Engineer: How does a nanobody grip a site made largely of strands, where backbone groups need hydrogen-bond partners and small hydrophobic patches lie among polar side chains? Our target is an FHA domain-containing protein from Nocardia, possibly just one domain of it.

Target: MRKGDAMAIGTFSYTDADGNGRVLTDPIDTIAYNVQLWMDAEVVNHTDTTAWLHEAEDGDGCSRPLAPGDRIQLGDLVSSVVFG

Starting nanobody: QVQLVESGGGVVQTGDSLMLSCTVSGHISSINAVGWFRQTPRKQREFVAAILVVSDEEIYGNSVKGRFTVSRDNAKNMVYLRMNSLKPEDTAVYFCAVTLRRDFNVGKPSEYNYWGQGTQVTVSS

Predicted starting complex, target first:
Amino acid sequence: MRKGDAMAIGTFSYTDADGNGRVLTDPIDTIAYNVQLWMDAEVVNHTDTTAWLHEAEDGDGCSRPLAPGDRIQLGDLVSSVVFG
Amino acid sequence: QVQLVESGGGVVQTGDSLMLSCTVSGHISSINAVGWFRQTPRKQREFVAAILVVSDEEIYGNSVKGRFTVSRDNAKNMVYLRMNSLKPEDTAVYFCAVTLRRDFNVGKPSEYNYWGQGTQVTVSS
């Protein structure tokens, strides 16, 4: 059950499939944000909430955590991100 | 409505440092990022650097990474671009810009809603 107003406070930034830098500001907890990140994309979680990086869209498939304040260079395809 | 005024441009020599300022005024509560772009004649505006308002994350274009620093002073509503180790290829008109978008492409000028008039930086050999 979602609490309605919960948000990951801060920014989540990444390099999209075209090589462009993108930003999500104050993303809503538990919502799947469909992205298309390939290998070599840099991902930065400057929110106060864990970002779960999912292999499939809509929060499906295996996931790995990216803790608040962390950044990584991806080695895998990431198709969605869920916060919380 | 947001108003932006750049200052600090000028003529310097290769290797010099220069700091540009951007004064941001008006309806500033909706601003999500302040970006710096530059443009030479007959070329498209090139992304230089941006600072994200919510997180203070700094994002840099590849040609300036390690040499330029973006920062801000929230009390004064000012954003700065410190340019070190300047090269002749840094010669351009520099613009600050703001985006009101929450989800955006940092380096794409069309994502930015308000622009300053620009300040000239000229780097001599």
């Amino acid at each position: 059950m979602r609490k309605g107003d919960a948000m990951a406070i801060g920014t989540f930034s990444y390099t999209d499939a075209d090589g462009n830098g993108r930003v999500l500001t104050d993303p809503i907890d538990t919502i799947a944000y469909n992205v298309q990140l390939w290998m070599d994309a840099e991902v930065v979680n400057h929110t106060d909430t864990t970002a779960w990086l999912h292999e499939a869209e809509d929060g499906d498939g295996c996931s790995r955590p990216l803790a608040p304040g962390d950044r990584i260079q991806l080695g895998d395809l990431v198709s969605s991100v869920v916060f919380g | 409505q947001v108003q932006l005024v750049e200052s600090g441009g000028g003529v310097v020599q290769t290797g010099d440092s220069l700091m540009l300022s951007c004064t941001v005024s008006g309806h500033i509560s909706s601003i999500n990022a302040v970006g710096w772009f530059r443009q030479t004649p007959r070329k498209q505006r090139e992304f230089v650097a941006a600072i994200l308002v919510v997180s203070d994350e700094e994002i840099y274009g590849n040609s300036v990474k390690g040499r330029f620093t973006v920062s801000r002073d929230n009390a004064k509503n000012m954003v700065y671009l410190r340019m070190n180790s300047l090269k002749p290829e840094d010669t351009a008109v520099y613009f600050c810009a703001v985006t009101l978008r929450r989800d955006f492409n940092v380096g794409k000028p069309s994502e930015y809603n308000y622009w300053g008039q620009g300040t000239q930086v000229t780097v001599s050999s």

Analyst: At the outset, the binder's CDR3 pairs backbones with target Gly21, Val23 and Thr25, while CDR2 meets the surface around Thr11 and His46. Numbering is sequential along each chain, not by an antibody scheme. All structures and binding effects here are computed, not measured.

Engineer: Does Arg102→Tyr in the binder's CDR3 strengthen or weaken the complex?

Analyst: It is predicted to strengthen it, and becomes the parent. Arginine's side-chain hydrogen bond to target Thr25 goes, but the main-chain bonds stay and the ring lies against that threonine. Binder Asp103 also gains a salt bridge to target Arg22, so either change may contribute.

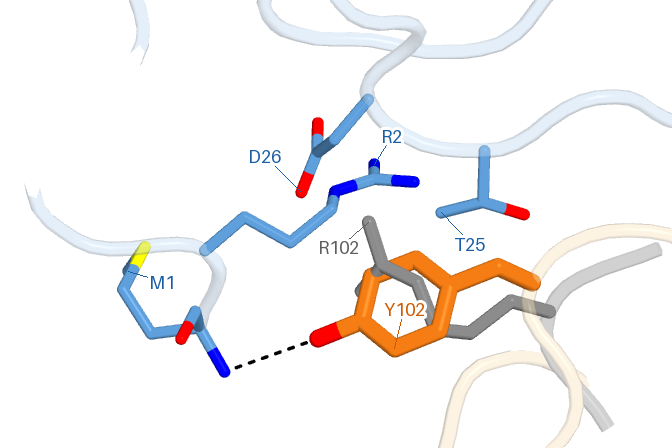
Arg102→Tyr near target Arg2 and Thr25, with the old side chain gray, the new one orange and target residues blue. Only one of the repeated predictions is pictured each time, with dashes for its possible hydrogen bonds; the text follows the consensus of the predictions, so the two can differ.

Engineer: Would you expect Phe104→Tyr to help engagement?

Analyst: No, it should hinder it. Both residues pair backbones with target Val23 and rest against it, so the contacts don't explain the hydroxyl's cost.

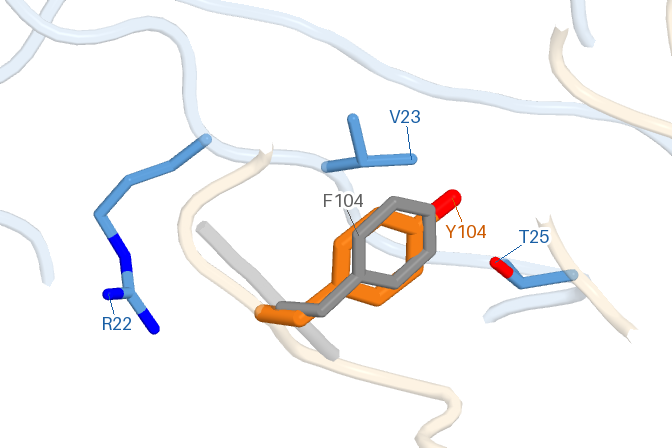
Phe104→Tyr beside target Arg22, Val23 and Thr25.

Engineer: Does Val54→Ala in CDR2 leave the target bound more firmly than the parent does?

Analyst: No, about as firmly in the model, so the parent stands. Alanine still touches target Gly10 but loses Thr25, a contact that appears dispensable.

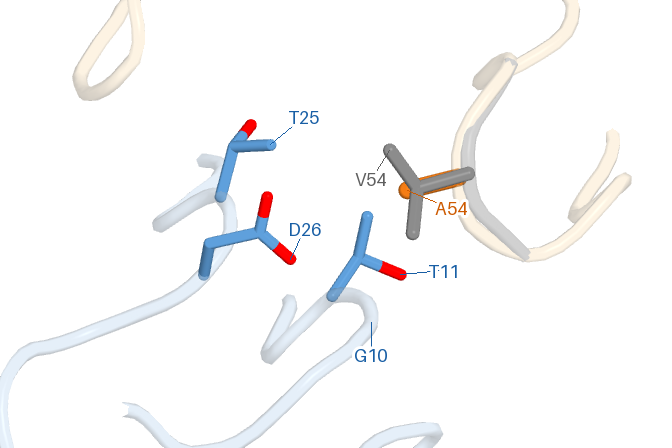
Val54→Ala near target Gly10 and Thr25.

Engineer: Does Ser55→Pro weaken or strengthen the grip?

Analyst: It greatly weakens the predicted grip, leaving no reliable pose. Serine hydrogen-bonds to target Thr11 and touches His46. Proline lacks the hydroxyl and restricts the backbone, and either could upset CDR2.

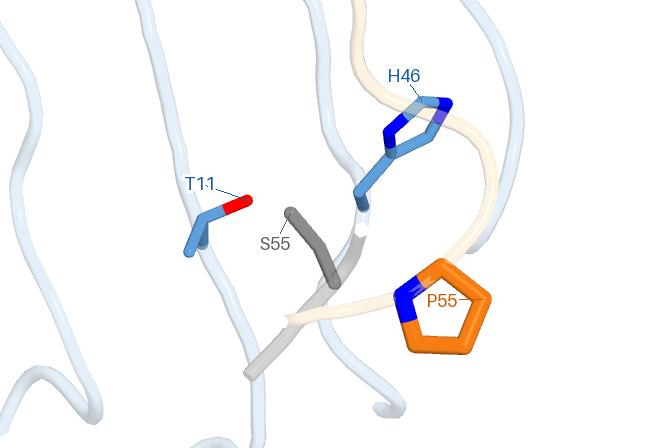
Ser55→Pro beside target Thr11 and His46.

Engineer: What does Leu52→Phe + Ser55→Thr + Ile59→Met + Asn105→Gln do to the complex?

Analyst: It is predicted to weaken it severely, and the binder's placement becomes uncertain. In the parent, Leu52 touches target Thr11 and Val23, Ile59 grazes Val23, and Asn105 meets Arg22. Every replacement is larger or longer, so crowding is plausible, but no single swap can be blamed.

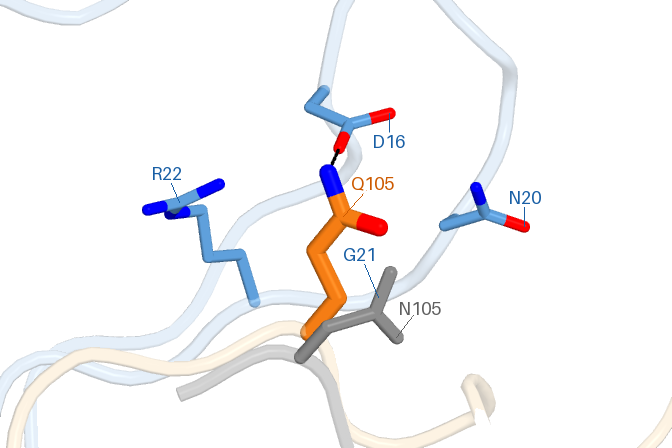
Asn105→Gln near target Asn20 and Arg22.

Engineer: Should Leu52→Ile + Ser55→Thr + Arg101→Asp + Phe104→Tyr help the binder engage?

Analyst: No, it should hinder it badly, and no dependable pose emerges. The design adds branching near the backbone at two CDR2 positions facing target Thr11, reverses a charge at the fringe of Thr25, and includes a tyrosine that is unfavorable alone. Their shares can't be separated.

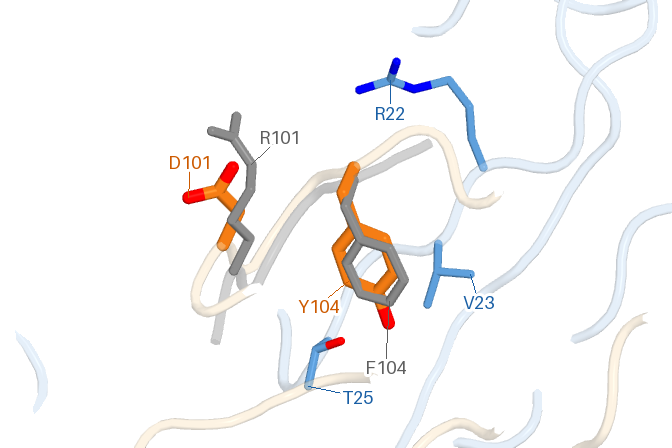
Phe104→Tyr and Arg101→Asp near target Val23 and Thr25.

Engineer: Is the target held more firmly with Asn32→His + Val54→Asn + Ile59→Gly + Tyr102→Leu?

Analyst: No, far less firmly by prediction, with no trustworthy arrangement. Binder Asn32, Val54 and Tyr102 all touch target Thr25 in the parent, so remodelling its surroundings from three loops at once may be too much.

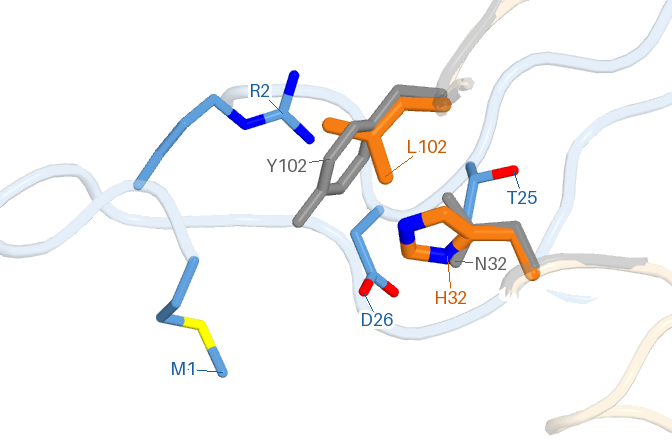
Tyr102→Leu and Asn32→His near target Arg2 and Thr25, laid onto the earlier design's pose.

Engineer: How does Ser55→Thr alone affect the grip?

Analyst: It weakens the modelled grip. Threonine touches target Gly10 and Thr11 but loses the Thr11 hydrogen bond and the His46 contact, while binder Asn105 leaves Arg22. The extra methyl may keep the hydroxyl from aiming properly.

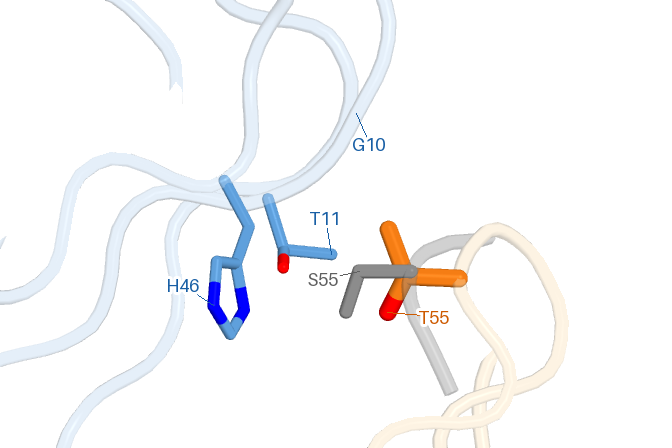
Ser55→Thr among target Gly10, Thr11 and His46.

Engineer: Does Val54→Met strengthen or weaken the complex?

Analyst: It weakens it sharply in the prediction, and the pose is unresolved. Methionine may fit poorly where valine meets target Gly10 and Thr25, but there are no dependable contacts to show why.

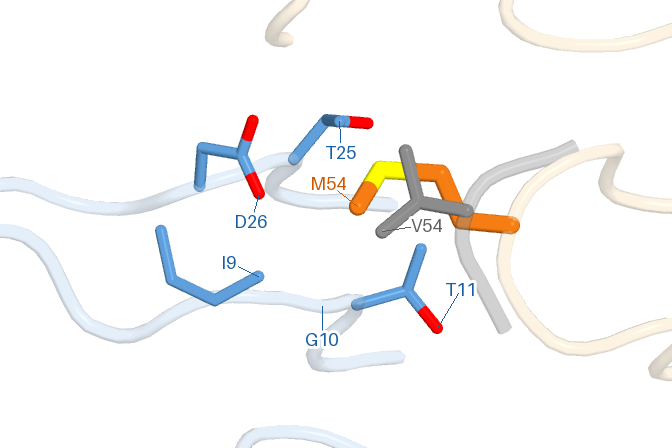
Val54→Met near target Gly10, Thr25 and Asp26.

Engineer: Would you expect Asn32→Gln in CDR1 to help?

Analyst: No, it should hinder engagement greatly, with no credible pose remaining. Asparagine rests against target Thr25. Glutamine offers the same amide one carbon farther out, which suggests that reach matters here.

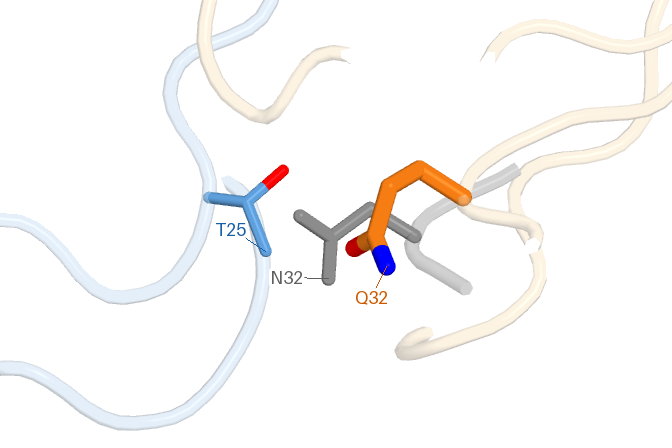
Asn32→Gln beside target Thr25.

Engineer: Does Ser55→Val hold the target more firmly than the parent?

Analyst: No, less firmly, as computed. Valine touches target Gly10, Thr11 and His46, but its side chain cannot hydrogen-bond. As with threonine, contact apparently fails to replace serine's bond to Thr11.

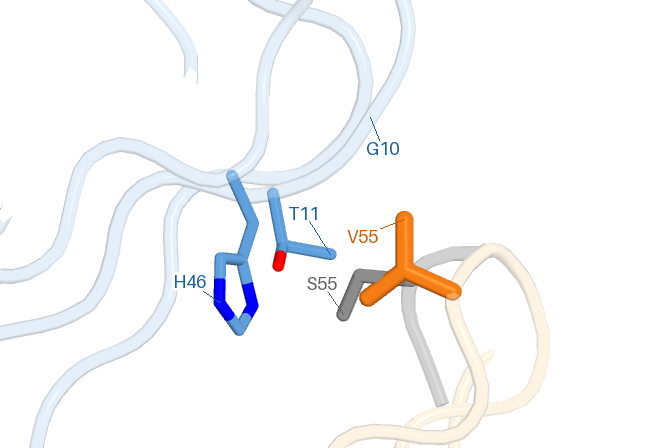
Ser55→Val among target Gly10, Thr11 and His46.

Engineer: Does Val54→Ala + Asp103→Glu + Phe104→Tyr + Asn105→Ile weaken or strengthen the grip?

Analyst: It strengthens the predicted grip, and all four swaps enter the parent. Ile105 touches target Asn20 as well as Arg22, while Glu103 stays against Leu24 but gives up the Arg22 salt bridge. Ala54 keeps Gly10, and Tyr104 keeps Val23. Alone, those last two are neutral and unfavorable respectively, so the gain may come from 103, 105 or the combination.

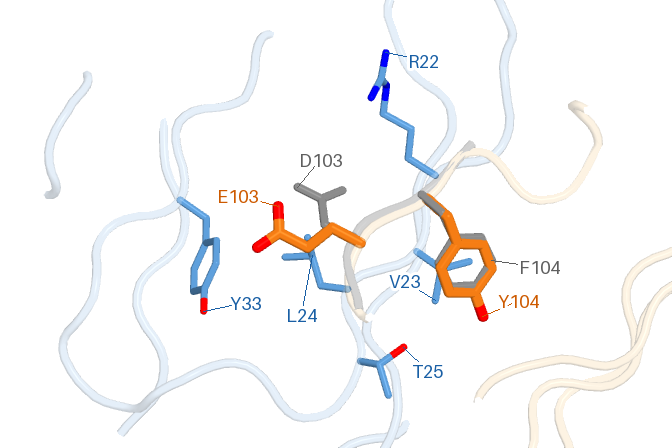
Phe104→Tyr and Asp103→Glu along target Arg22, Val23 and Leu24.

Engineer: Is the complex stronger or weaker with Glu57→Tyr?

Analyst: Neither, by prediction, so Glu57 stays. Hydrogen bonds to target Ser13 and His46 give way to a ring lying against Val44 and His46, apparently an even trade.

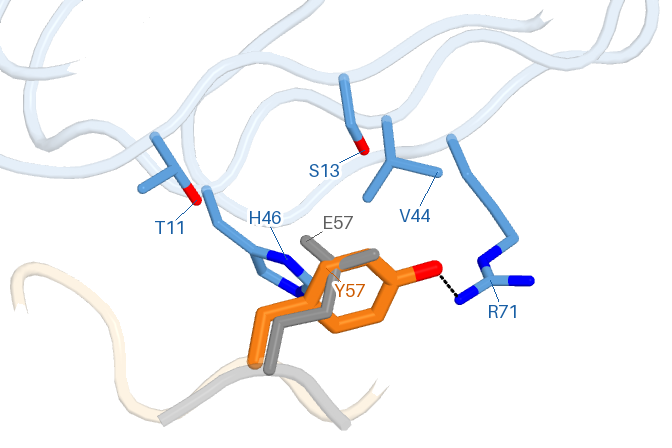
Glu57→Tyr near target Ser13, Val44 and His46.

Engineer: Should Asn32→Thr + Ser55→Leu + Glu57→Ser + Glu103→Phe aid engagement?

Analyst: No, it should hinder it severely, and the model finds no convincing placement. The design removes the hydroxyl that bonds to target Thr11, shortens the side chain reaching Ser13 and His46, and alters the neighbors of Leu24 and Thr25. Losing Ser55 is a likely contributor, though not isolated here.

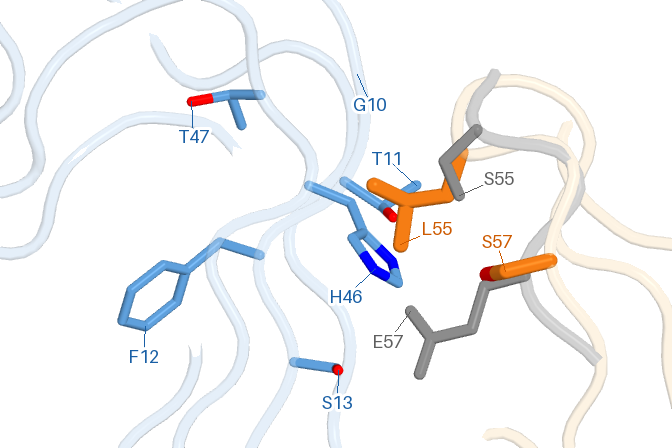
Ser55→Leu and Glu57→Ser near target Thr11, Ser13 and His46, laid onto the earlier design's pose.

Engineer: Does Val106→Gly leave the target bound more firmly?

Analyst: No, far less firmly in the model, with the pose in doubt. Valine touches target Gly21 and pairs backbones with it. Glycine could make that bond, but its flexibility and missing side chain probably loosen this end of the pairing.

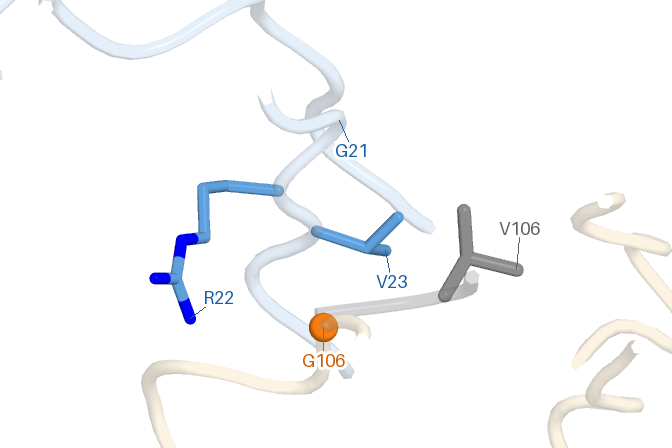
Val106→Gly beside target Gly21, Arg22 and Val23.

Engineer: What does Leu52→Tyr do to the grip?

Analyst: It is predicted to weaken it. Tyrosine touches target Thr11 and Val23 as leucine does, but binder Glu57 loses its hydrogen bond to Ser13. The bulkier ring may nudge CDR2 out of position.

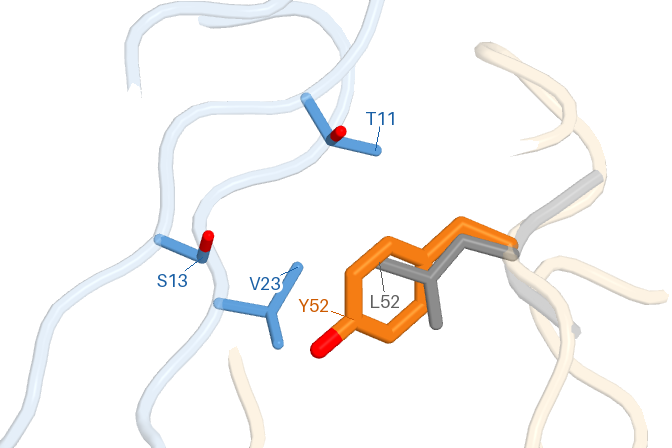
Leu52→Tyr near target Thr11, Ser13 and Val23.

Engineer: Does Ala54→Arg strengthen or weaken the complex?

Analyst: It does neither in the prediction, and Ala54 stays. Arginine keeps target Gly10, reaches Thr25 and forms a salt bridge with Asp26, whose benefit may be offset by shedding water and fixing a flexible chain. Length alone therefore can't explain methionine's result.

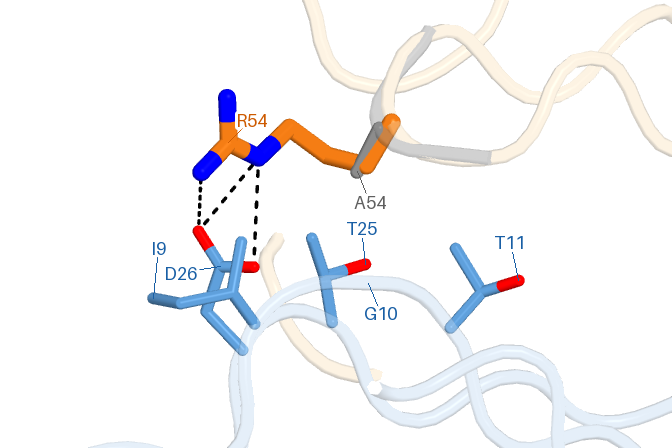
Ala54→Arg near target Gly10, Thr25 and Asp26.

Engineer: Would you expect Leu52→Ala to help?

Analyst: Yes, it should help, and it joins the parent. Alanine loses target Val23 and only brushes Thr11. Binder Ser55 gains contact with Gly10, although Glu57 loses its hydrogen bond to His46. Less bulk may let CDR2 settle better, consistent with tyrosine's penalty.

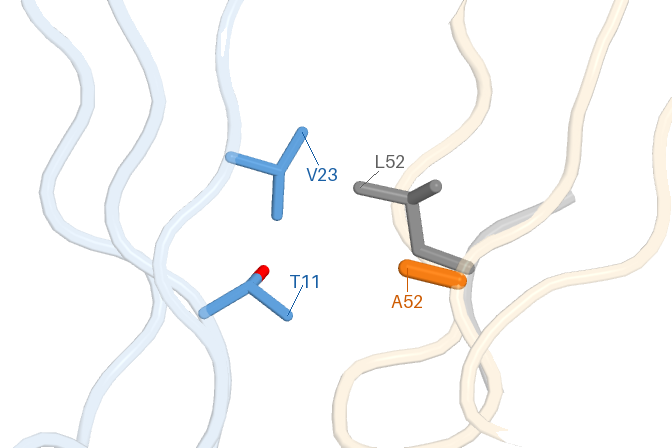
Leu52→Ala near target Thr11 and Val23.

Engineer: Is the target bound more firmly with Ala52→Lys + Ser55→Tyr + Glu103→Leu + Tyr104→Ser?

Analyst: No, far less firmly by prediction, and no reliable pose survives. Large side chains replace two small ones facing target Thr11, the ring against Val23 disappears, and the acid beside Leu24 and Tyr33 turns hydrophobic. Any of these could contribute.

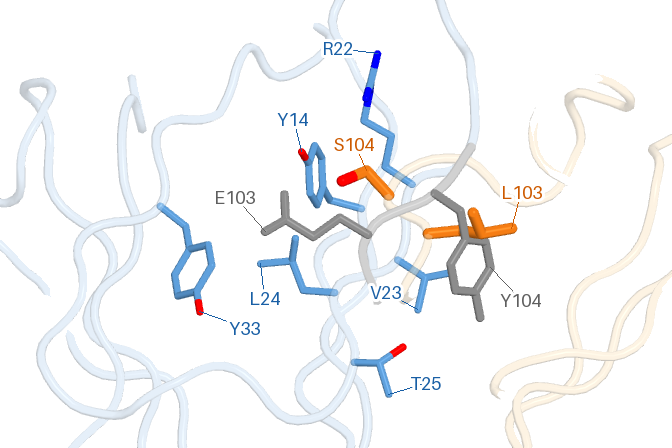
Tyr104→Ser and Glu103→Leu near target Val23, Leu24 and Tyr33, laid onto the earlier design's pose.

Engineer: Which design comes out best overall?

Analyst: The one carrying Leu52→Ala + Val54→Ala + Arg102→Tyr + Asp103→Glu + Phe104→Tyr + Asn105→Ile. It is predicted to bind far better than the start, with a confidently modelled interface.

Final nanobody: QVQLVESGGGVVQTGDSLMLSCTVSGHISSINAVGWFRQTPRKQREFVAAIAVASDEEIYGNSVKGRFTVSRDNAKNMVYLRMNSLKPEDTAVYFCAVTLRYEYIVGKPSEYNYWGQGTQVTVSS

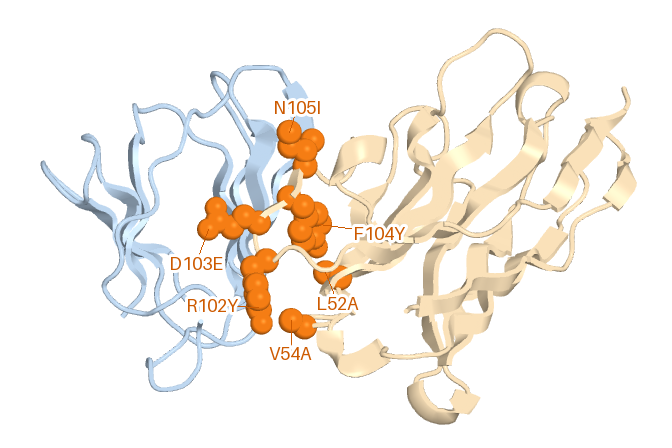
The final complex, with the target pale blue, the binder pale orange and side chains that differ from the start as orange spheres.

Engineer: So what does this target want from a binder?

Analyst: The predictions favor a CDR3 whose positions 102, 104 and 106 pair backbones with target Thr25, Val23 and Gly21. Tyrosine suits 102, against Arg2 and Thr25, and valine suits 106. Position 104 carries an aromatic ring, though phenylalanine wins the direct comparison. Glu103 against Leu24 and Tyr33, and Ile105 against Asn20 and Arg22, are supported only as part of a group.

Elsewhere, they favor a small residue at binder position 52, serine at 55 to hydrogen-bond with target Thr11, and Asn32 beside Thr25. Position 54 accepts alanine, valine or arginine, and 57 accepts glutamate or tyrosine. They disfavor a bulky ring at 52, branching or proline at 55, methionine at 54, glutamine at 32 and glycine at 106.